Biochemist: We have a 75-residue minibinder and its target, a DUF5076 domain-containing protein from Alphaproteobacteria.

Target: MAAFEPLEPPPSTATGGGTEILRGVVIEGALHISLRRAFDDPQAWGMVLADLTRHVARIYKTENNTPEDRTIERIRNLYDAEMDAPTDLGTTQMRS

Starting design: SADEYAEISPGGGDGEPSQYLYRVLMQLPNDPEEAIRILDAALAEVEAEGDTSPAAEALLSHLRLIKAEYEEELQ

Computed backbone of the complex, before any changes:
């Protein structure tokens, strides 16, 4: 039926490759993630999440003219709410 | 060598509160008044089910939070 439509790799991977650390796909209202631990220090994921959040906010500014700081605030508020009271914890499986 | 790759999948079966929350979020338009209308319908549906599990209570709380933020935009 519907085909998987992957994103194109970032252009800078053309020469050095790089390590894919995250792929997320929404399928029928559910989030499915492939994840590589990638870092010895888990705080690195804090930077990844912050970078993602800011780039998402830029998209909403570009497309909807929503102020970026307002979008970041709304994302952080729901993130904190979900961390404090999860609606679903999901499952994690290691690949061998 | 060991694979560092971790796979994260949704928990539970159909109708999990988080999946419902995602579906509501995907429907929300840029218009605050229409978004509030959709959120009110979602709240009514969840409340009618009467599920008192922690996850269902979290779903109600999150929907109310999102609604309150849209109501603030109308002021």
């Amino acid at each position: 039926m519907a085909a998987f439509e992957p994103l194109e790799p970032p252009p800078s991977t053309a020469t050095g490759g790089g390590t894919e650390i995250l792929r997320g796909v929404v399928i029928e209202g559910a989030l499915h993630i492939s994840l590589r631990r990638a870092f010895d220090d888990p705080q690195a994921w804090g930077m990844v999440l912050a970078d993602l959040t800011r780039h998402v906010a830029r998209i909403y500014k570009t497309e909807n003219n929503t102020p970026e700081d307002r979008t970041i605030e709304r994302i952080r508020n729901l993130y904190d709410a979900e961390m404090d009271a999860p609606t679903d914890l999901g499952t994690t499986q290691m690949r061998s | 060598s060991a694979d560092e790759y971790a796979e994260i999948s949704p928990g539970g079966g159909d109708g999990e509160p988080s999946q419902y929350l995602y579906r509501v979020l995907m429907q929300l338009p840029n218009d605050p008044e229409e978004a509030i209308r959709i959120l009110d319908a979602a709240l009514a549906e969840v409340e009618a089910e009467g599920d008192t599990s922690p996850a269902a209570e979290a779903l109600l709380s999150h929907l109310r939070l999102i609604k309150a933020e849209y109501e603030e935009e109308l002021q």

How does the binder sit?

Structural biologist: Every structure and outcome here is a computer prediction, untested by experiment. The binder's N-terminal strand pairs between two target strands, one carrying Ile33 and Leu35, the other Thr91 to Arg95. Its first helix lies against the target's Val26, Ala30, Leu31, Thr87 and Asp88, while its third follows the target helix from Arg70 to Glu82.

Biochemist: The first trial is Y5E/S9E/H62N. Binder Tyr5 touches target Arg36 and Arg95, Ser9 pairs with target Thr91, and His62 rests on target Leu78, Ala81 and Glu82, hydrogen-bonding to the last. What happens?

Structural biologist: Predicted binding is reduced, and no reliable pose emerges. Removing two rings may cost packing, but the swaps can't be judged separately. The starting design remains the parent sequence, the best so far.

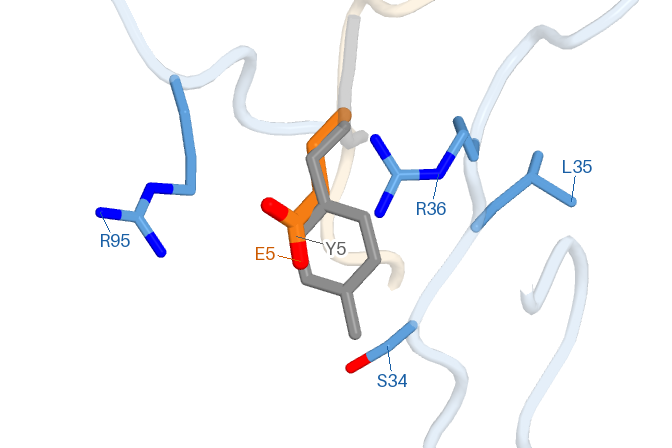
Y5E near target Arg36 and Arg95, with the old side chain gray, the new one orange and target residues blue. Here and below, any dashes link polar atoms that lie close in one sampled model; the text counts only contacts that most of the models share.

Biochemist: What about E4Y/I8P? These binder strand and loop residues make backbone hydrogen bonds, Glu4 with target Arg37 and Ile8 with target Ile33.

Structural biologist: The modelled interaction gets much stronger, and this becomes the parent sequence. The strand slides by two residues: Tyr4 pairs with target Leu35 and packs against Thr92, Gln93 and Met94, while Pro8 meets target Ala30 and His32. Binder Ala2, Asp3 and Tyr5 now pair with target Arg37, Arg95 and Gln93. Proline lacks a backbone NH, so it may discourage the old register while tyrosine anchors the new one.

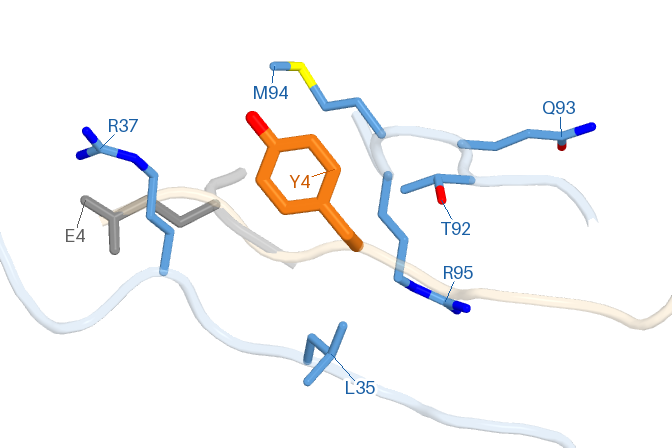
E4Y near target Leu35, Thr92 and Met94, with the old binder overlaid on the new pose.

Biochemist: Then A2P/D3L, at the binder's tip? Ala2 pairs with target Arg37, and Asp3 forms a salt bridge with target Arg36.

Structural biologist: Predicted binding is essentially unchanged, so the parent sequence stays. Pro2 settles on target Met94, and Leu3 touches target Ser34 while keeping the backbone bond to Arg95. New packing may offset the lost polar bonds.

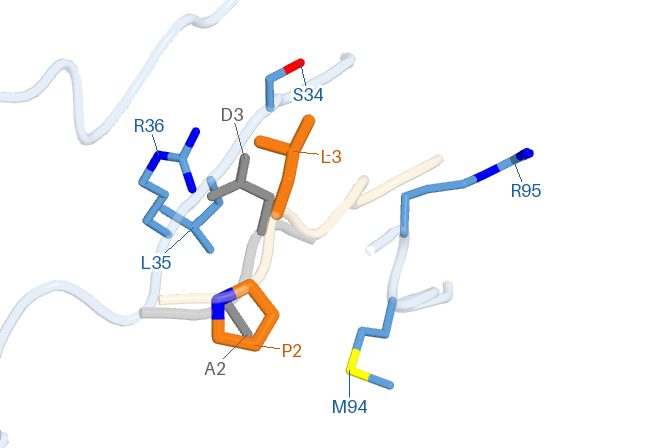
D3L and A2P beside target Ser34, Arg36 and Met94.

Biochemist: How does Y4D/H62D fare? Tyr4 covers target Thr92 to Met94, and His62, in the binder's third helix, bonds to target Glu82.

Structural biologist: It is predicted to weaken binding greatly and is dropped, with no dependable pose. Aspartate covers little surface, and at binder position 62 it would probably repel target Glu82.

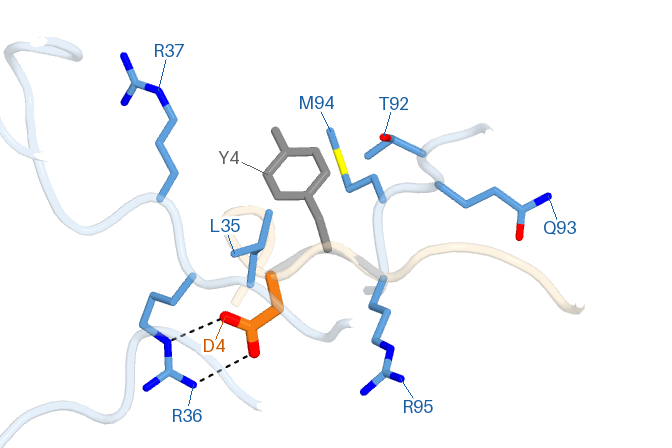
Y4D with target Leu35, Thr92 and Met94.

Biochemist: Take L21I/E73Q. Leu21, in the binder's first helix, grazes target Thr87, and Glu73, in the third, ion-pairs with target Arg74.

Structural biologist: The modelled interaction gets far weaker, so neither is kept. Ile21 packs against target Thr87, but binder Ala55 loses that contact, and Gln73 hardly reaches target Arg74. The missing charge may matter, as may isoleucine's branching within a helix.

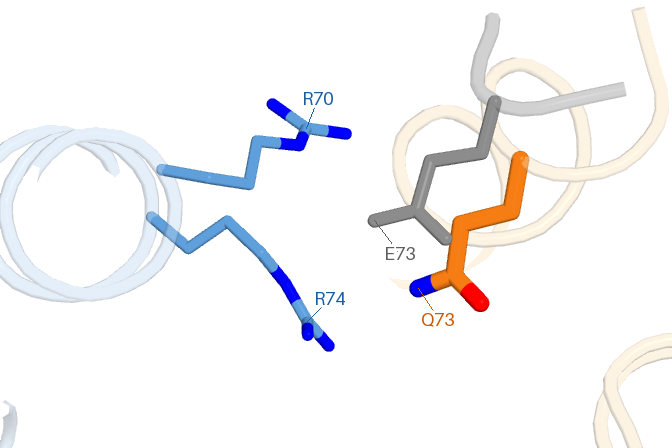
E73Q facing target Arg70 and Arg74.

Biochemist: And Y4R/H62V, replacing the binder rings that lie on target Met94 and Leu78?

Structural biologist: Predicted binding falls steeply, and the parent sequence stands. No pose is trustworthy. I suspect arginine is unwelcome near target Arg37 and Arg95, and valine cannot make histidine's side-chain hydrogen bonds.

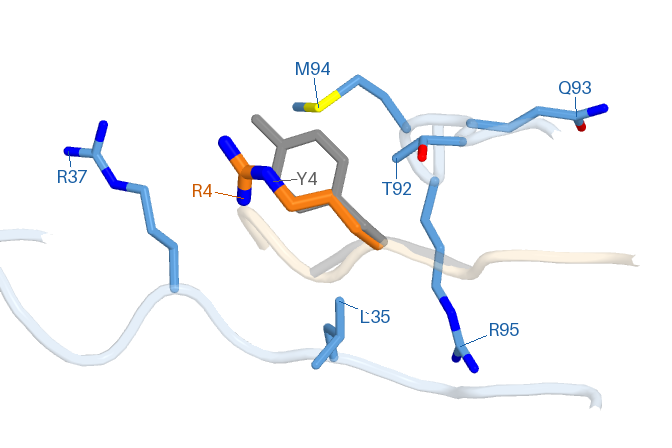
Y4R among target Arg37, Met94 and Arg95.

Biochemist: Next is Y22L/L25V/A58L, in the binder's helices. Tyr22 rests on target Gly29 and Leu31, Leu25 brushes target Leu78, and Ala58 meets target Ala85.

Structural biologist: These are predicted to weaken binding severely and are discarded. Without a credible pose I can only guess that leucine crowds the spot where two alanines meet, or that the smaller side chains loosen packing.

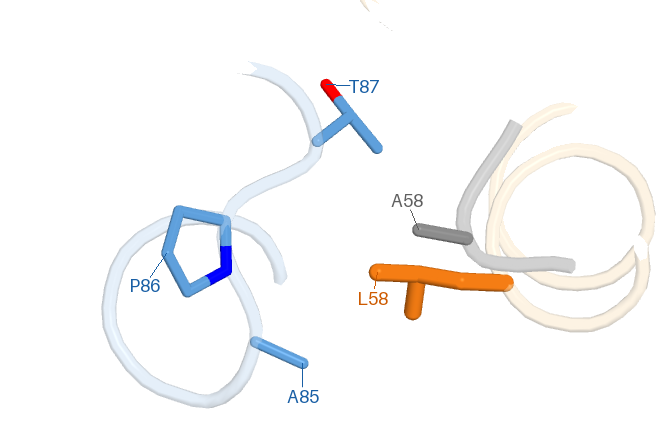
A58L near target Ala85, Pro86 and Thr87.

Biochemist: What does D3E/L21N do? Binder Asp3 bonds to target Arg36 and Arg95, while Leu21 only skims target Thr87.

Structural biologist: Predicted binding is greatly reduced, so we keep the parent sequence. Glu3 forms salt bridges with both target arginines, which hardly explains it. Asn21 still skims target Thr87, but binder Ser18 and Ala55 lose their packing there. Both swaps of Leu21 coincide with that Ala55 loss, so leucine may help position the helices.

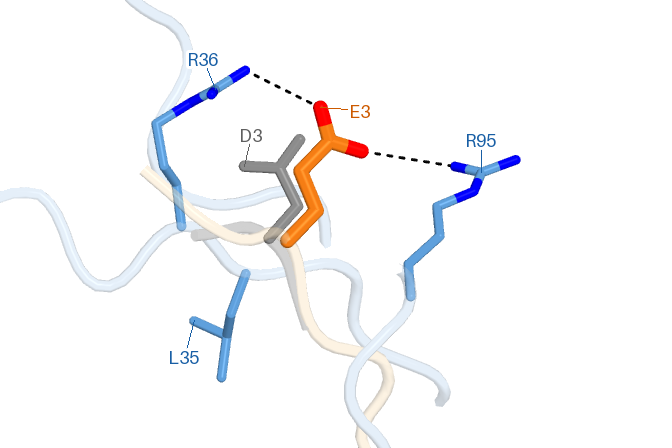
D3E beside target Arg36 and Arg95.

Biochemist: Consider D3T/P8Y. Binder Asp3 has its salt bridge to target Arg36, and Pro8 sits on target Ala30 and His32.

Structural biologist: A much weaker modelled interaction rules this pair out. Thr3 keeps only the backbone bond to target Arg95, and Tyr8 lies against target Leu31, Asp88 and Gly90 instead. Since losing Asp3 was tolerated earlier, I lean toward proline's absence disturbing the end of the strand.

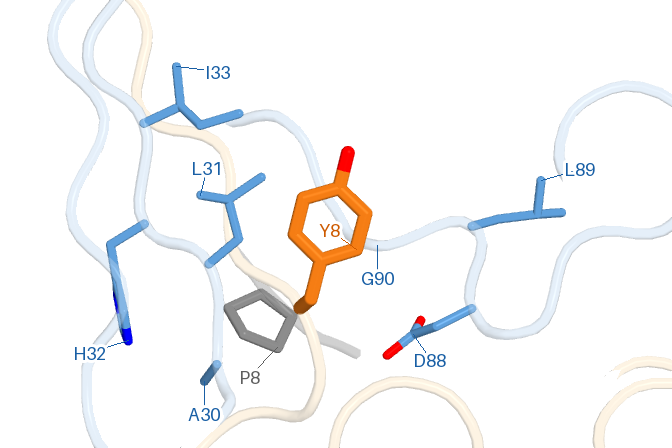
P8Y amid target Ala30, Leu31, His32 and Asp88.

Biochemist: How about Y4H/Y22R? Binder Tyr4 lies across target Thr92 to Met94, and Tyr22 against target Gly29 and Leu31.

Structural biologist: The modelled interaction gets weaker, and the parent sequence holds. His4 retains tyrosine's partners, suggesting another ring can fit. Arg22 leaves target Leu31, touches Val26 and hydrogen-bonds to the Gly29 backbone. The cost could be the smaller ring, or a charge on a largely nonpolar patch.

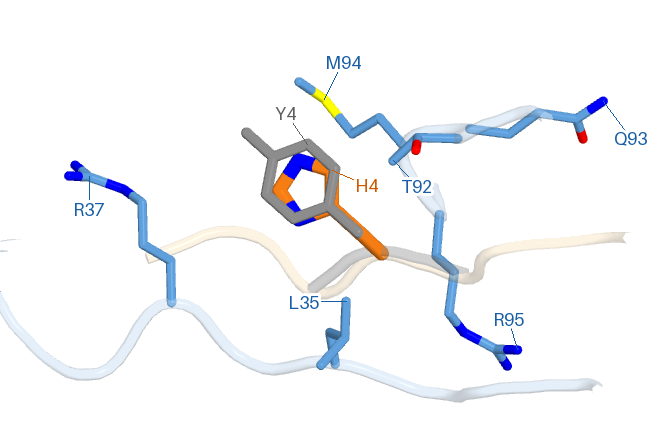
Y4H with target Thr92, Gln93 and Met94.

Biochemist: Now A2V/Y4D, where binder Ala2 pairs with target Arg37 and Tyr4 with target Leu35.

Structural biologist: Predicted binding drops sharply, and both are left behind. Every trial with a charged replacement for Tyr4 has lacked a convincing pose, this one included. That points to the ring as an anchor, though valine may contribute here.

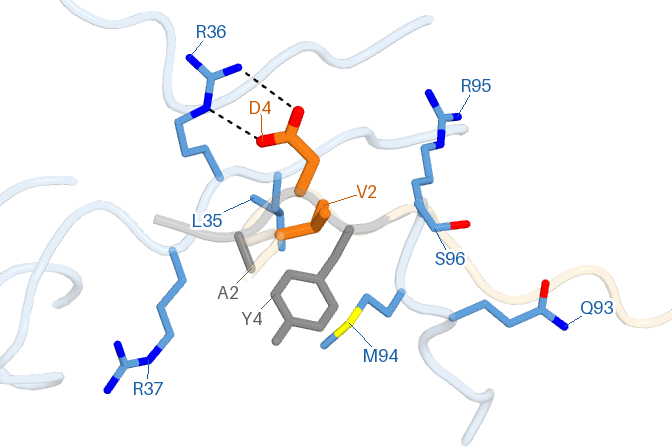
Y4D and A2V near target Leu35, Arg37 and Met94.

Biochemist: What of E16N/E69S? Glu16, in a binder loop, has no lasting partner. Glu69, in the third helix, contacts target Arg70, Arg74 and Asn77.

Structural biologist: Predicted binding is improved, giving a new parent sequence. Asn16 lightly touches target Thr87 and Asp88. Ser69 hydrogen-bonds to target Arg74, and binder Glu72 gains a salt bridge with target Arg70. Removing a negative charge near target Asp88 may help, and compact serine may suit the space between the helices.

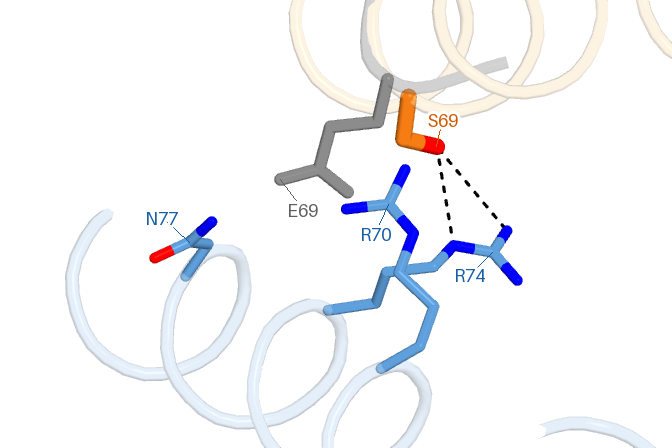
E69S alongside target Arg70, Arg74 and Asn77.

Biochemist: And P8Q/L65W? Binder Pro8 touches target Ala30 and His32, and Leu65, in the third helix, touches target Asn77 and Leu78.

Structural biologist: This is predicted to weaken binding greatly, so it isn't adopted. Gln8 bonds to the backbones of target Leu31 and Asp88, while binder Ser9 loses a hydrogen bond to Asp88. Trp65 keeps target Asn77 but misses Leu78. The loop may need proline's rigidity, and tryptophan may be too bulky.

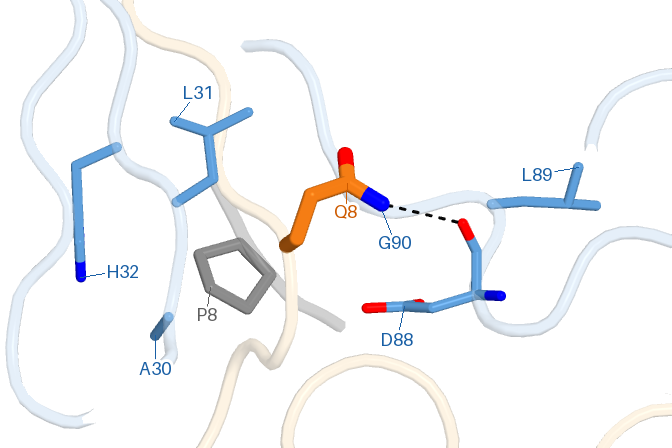
P8Q near target Leu31, His32 and Asp88.

Biochemist: Then L25N/N30Q/L59I. Binder Leu25 and Leu59 just brush target Leu78 and Thr87, respectively, and Asn30, in a loop, packs against target Asn64.

Structural biologist: The parent sequence survives, because predicted binding is heavily reduced. Asn25 packs on target Leu78 and hydrogen-bonds to Glu82, but Gln30 makes only glancing contacts and Ile59 none that persist. The first helix's contacts also rearrange. Perhaps those leucines mainly support the binder's own core, which a new hydrogen bond cannot replace.

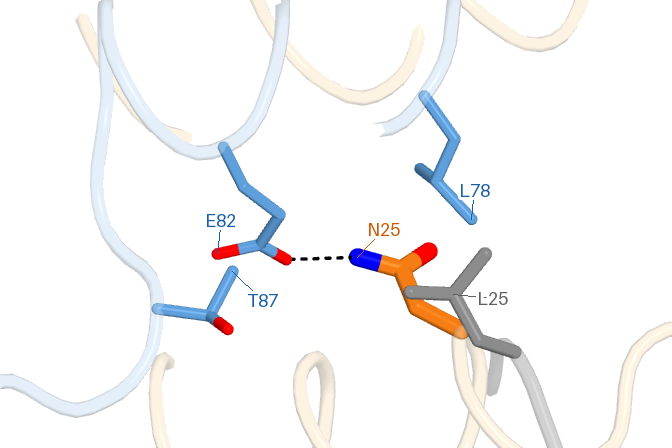
L25N near target Leu78 and Glu82, with the old binder superimposed on the new pose.

Biochemist: What comes of A2P/S18A? Binder Ala2 pairs with target Arg37, and Ser18, in the first helix, lies against target Thr87 and Asp88.

Structural biologist: Predicted binding stays about level, and so the parent sequence is retained. Pro2 again finds target Met94, and Ala18 keeps serine's partners, suggesting the hydroxyl is dispensable.

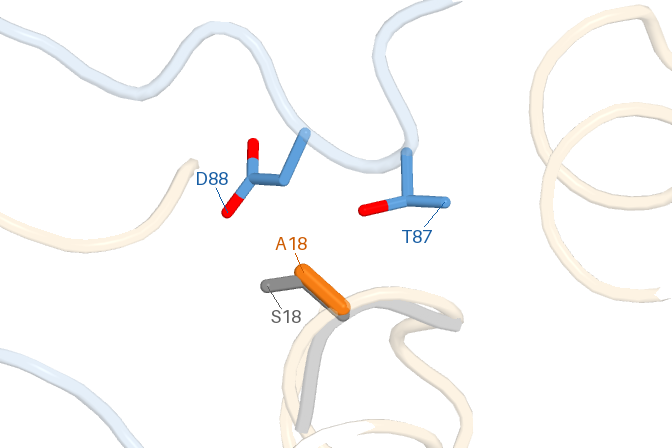
S18A beside target Thr87 and Asp88.

Biochemist: How does S9I/I66R/E72D go? Binder Ser9 hydrogen-bonds to target Asp88 and Gly90, Ile66 packs against target Leu78, and Glu72 ion-pairs with target Arg70.

Structural biologist: The modelled interaction gets much weaker, with no clear pose, and all are rejected. Isoleucine has no hydroxyl, arginine brings charge to a hydrophobic contact, and aspartate has less reach. Any could be responsible.

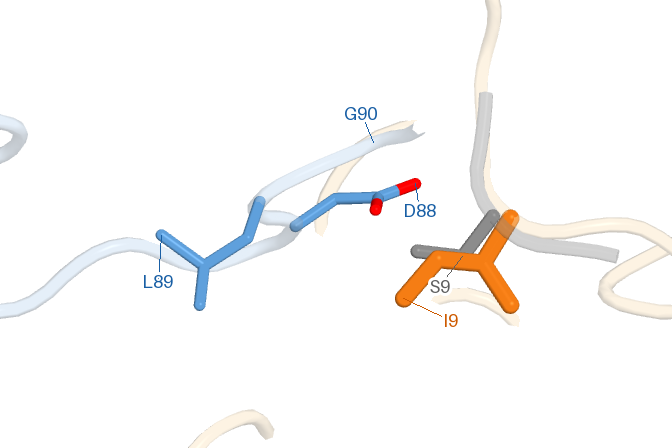
S9I with target Asp88, Leu89 and Gly90.

Biochemist: Take A2P/Q19V/Y22M. Binder Ala2 pairs with target Arg37. In the first helix, Gln19 bonds to target Glu28's backbone and touches Gly29, and Tyr22 touches target Gly29 and Leu31.

Structural biologist: Together they are predicted to strengthen binding, and they enter the parent sequence. Pro2 meets target Met94, Val19 covers target Gly29 and Ala30, and Met22 rests on that glycine. Binder Arg23 gains a salt bridge with target Glu28. A2P appeared in neutral trials, so the helix swaps seem likelier contributors, perhaps by fitting the target loop more snugly.

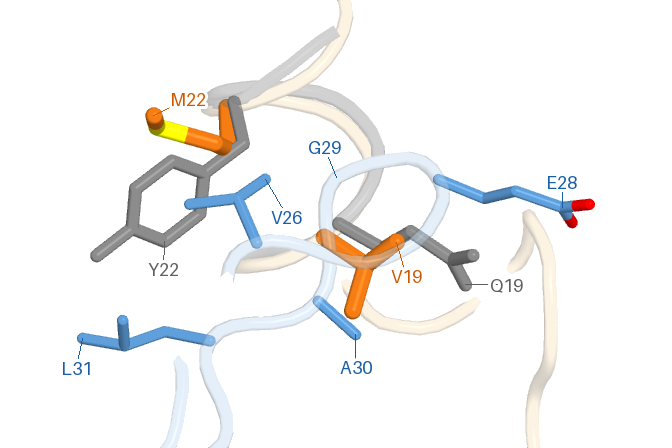
Q19V and Y22M against target Glu28, Gly29 and Ala30.

Biochemist: And Y5N/A6L/M26F? Binder Tyr5 packs against target Ser34 and Arg95, Ala6 pairs with target Ile33, and Met26 touches target Val26.

Structural biologist: Predicted binding is reduced, so these aren't carried forward. Leu6 adds packing with target Ile33, Leu35 and Thr92, and Phe26 keeps target Val26. However, Asn5 loses target Ser34 and the hydrogen bond to Arg95, binder Tyr4 loses target Thr92, and binder Arg23's salt bridge disappears. Those losses may outweigh the extra packing.

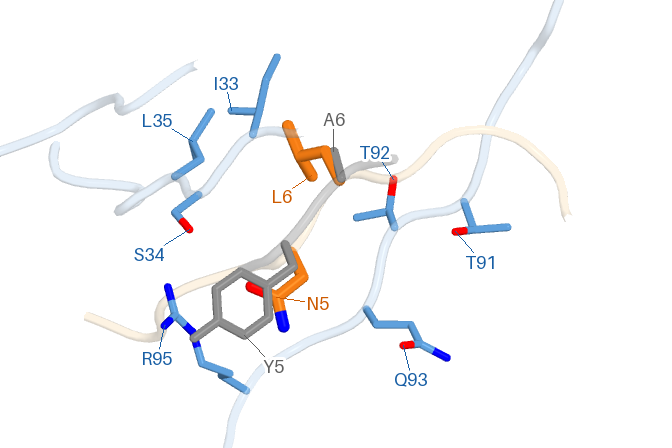
Y5N and A6L among target Ile33, Ser34, Thr92 and Arg95.

Biochemist: Which design is best overall?

Structural biologist: The one carrying A2P/E4Y/I8P/E16N/Q19V/Y22M/E69S. Its interface is confidently modelled, and its predicted binding is far stronger than the starting design's.

Final design: SPDYYAEPSPGGGDGNPSVYLMRVLMQLPNDPEEAIRILDAALAEVEAEGDTSPAAEALLSHLRLIKASYEEELQ

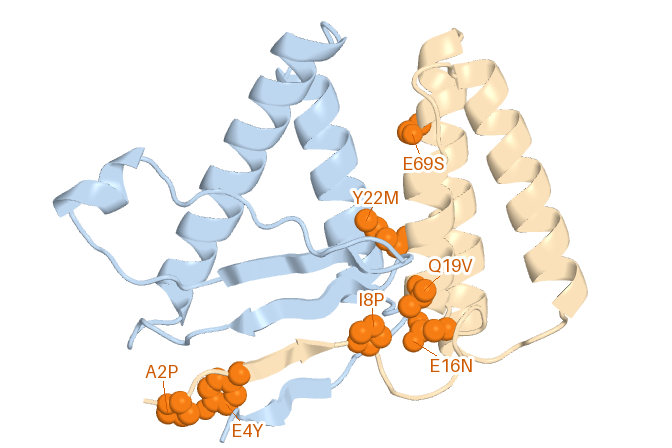
The whole final complex, with the target pale blue, the binder pale orange and side chains that differ from the start as orange spheres.

Biochemist: So what does this target want from a binder?

Structural biologist: The predictions favor a strand paired between the target's Ile33 to Leu35 and Thr91 to Arg95, with binder Tyr4 over target Met94, Tyr5 against target Arg95, and Pro8 ending the strand. Near target Thr87 and Asp88, they favor uncharged, polar residues at binder positions 9 and 16 and a small one at 18. Binder Val19 and Met22 offer nonpolar cover for the target's Gly29 loop.

Along the target helix, the favored binder has His62 reaching target Glu82, Leu65 and Ile66 on target Leu78, and Ser69 with glutamates at 72 and 73 facing target Arg70 and Arg74. Binder positions 2 and 3 look more forgiving.

The predictions argue against charge at binder position 4, bulk at 58 or 65, and replacing Pro8, His62 or the leucines at 21 and 25. Every swap came with others, though, so each single-position preference remains an inference.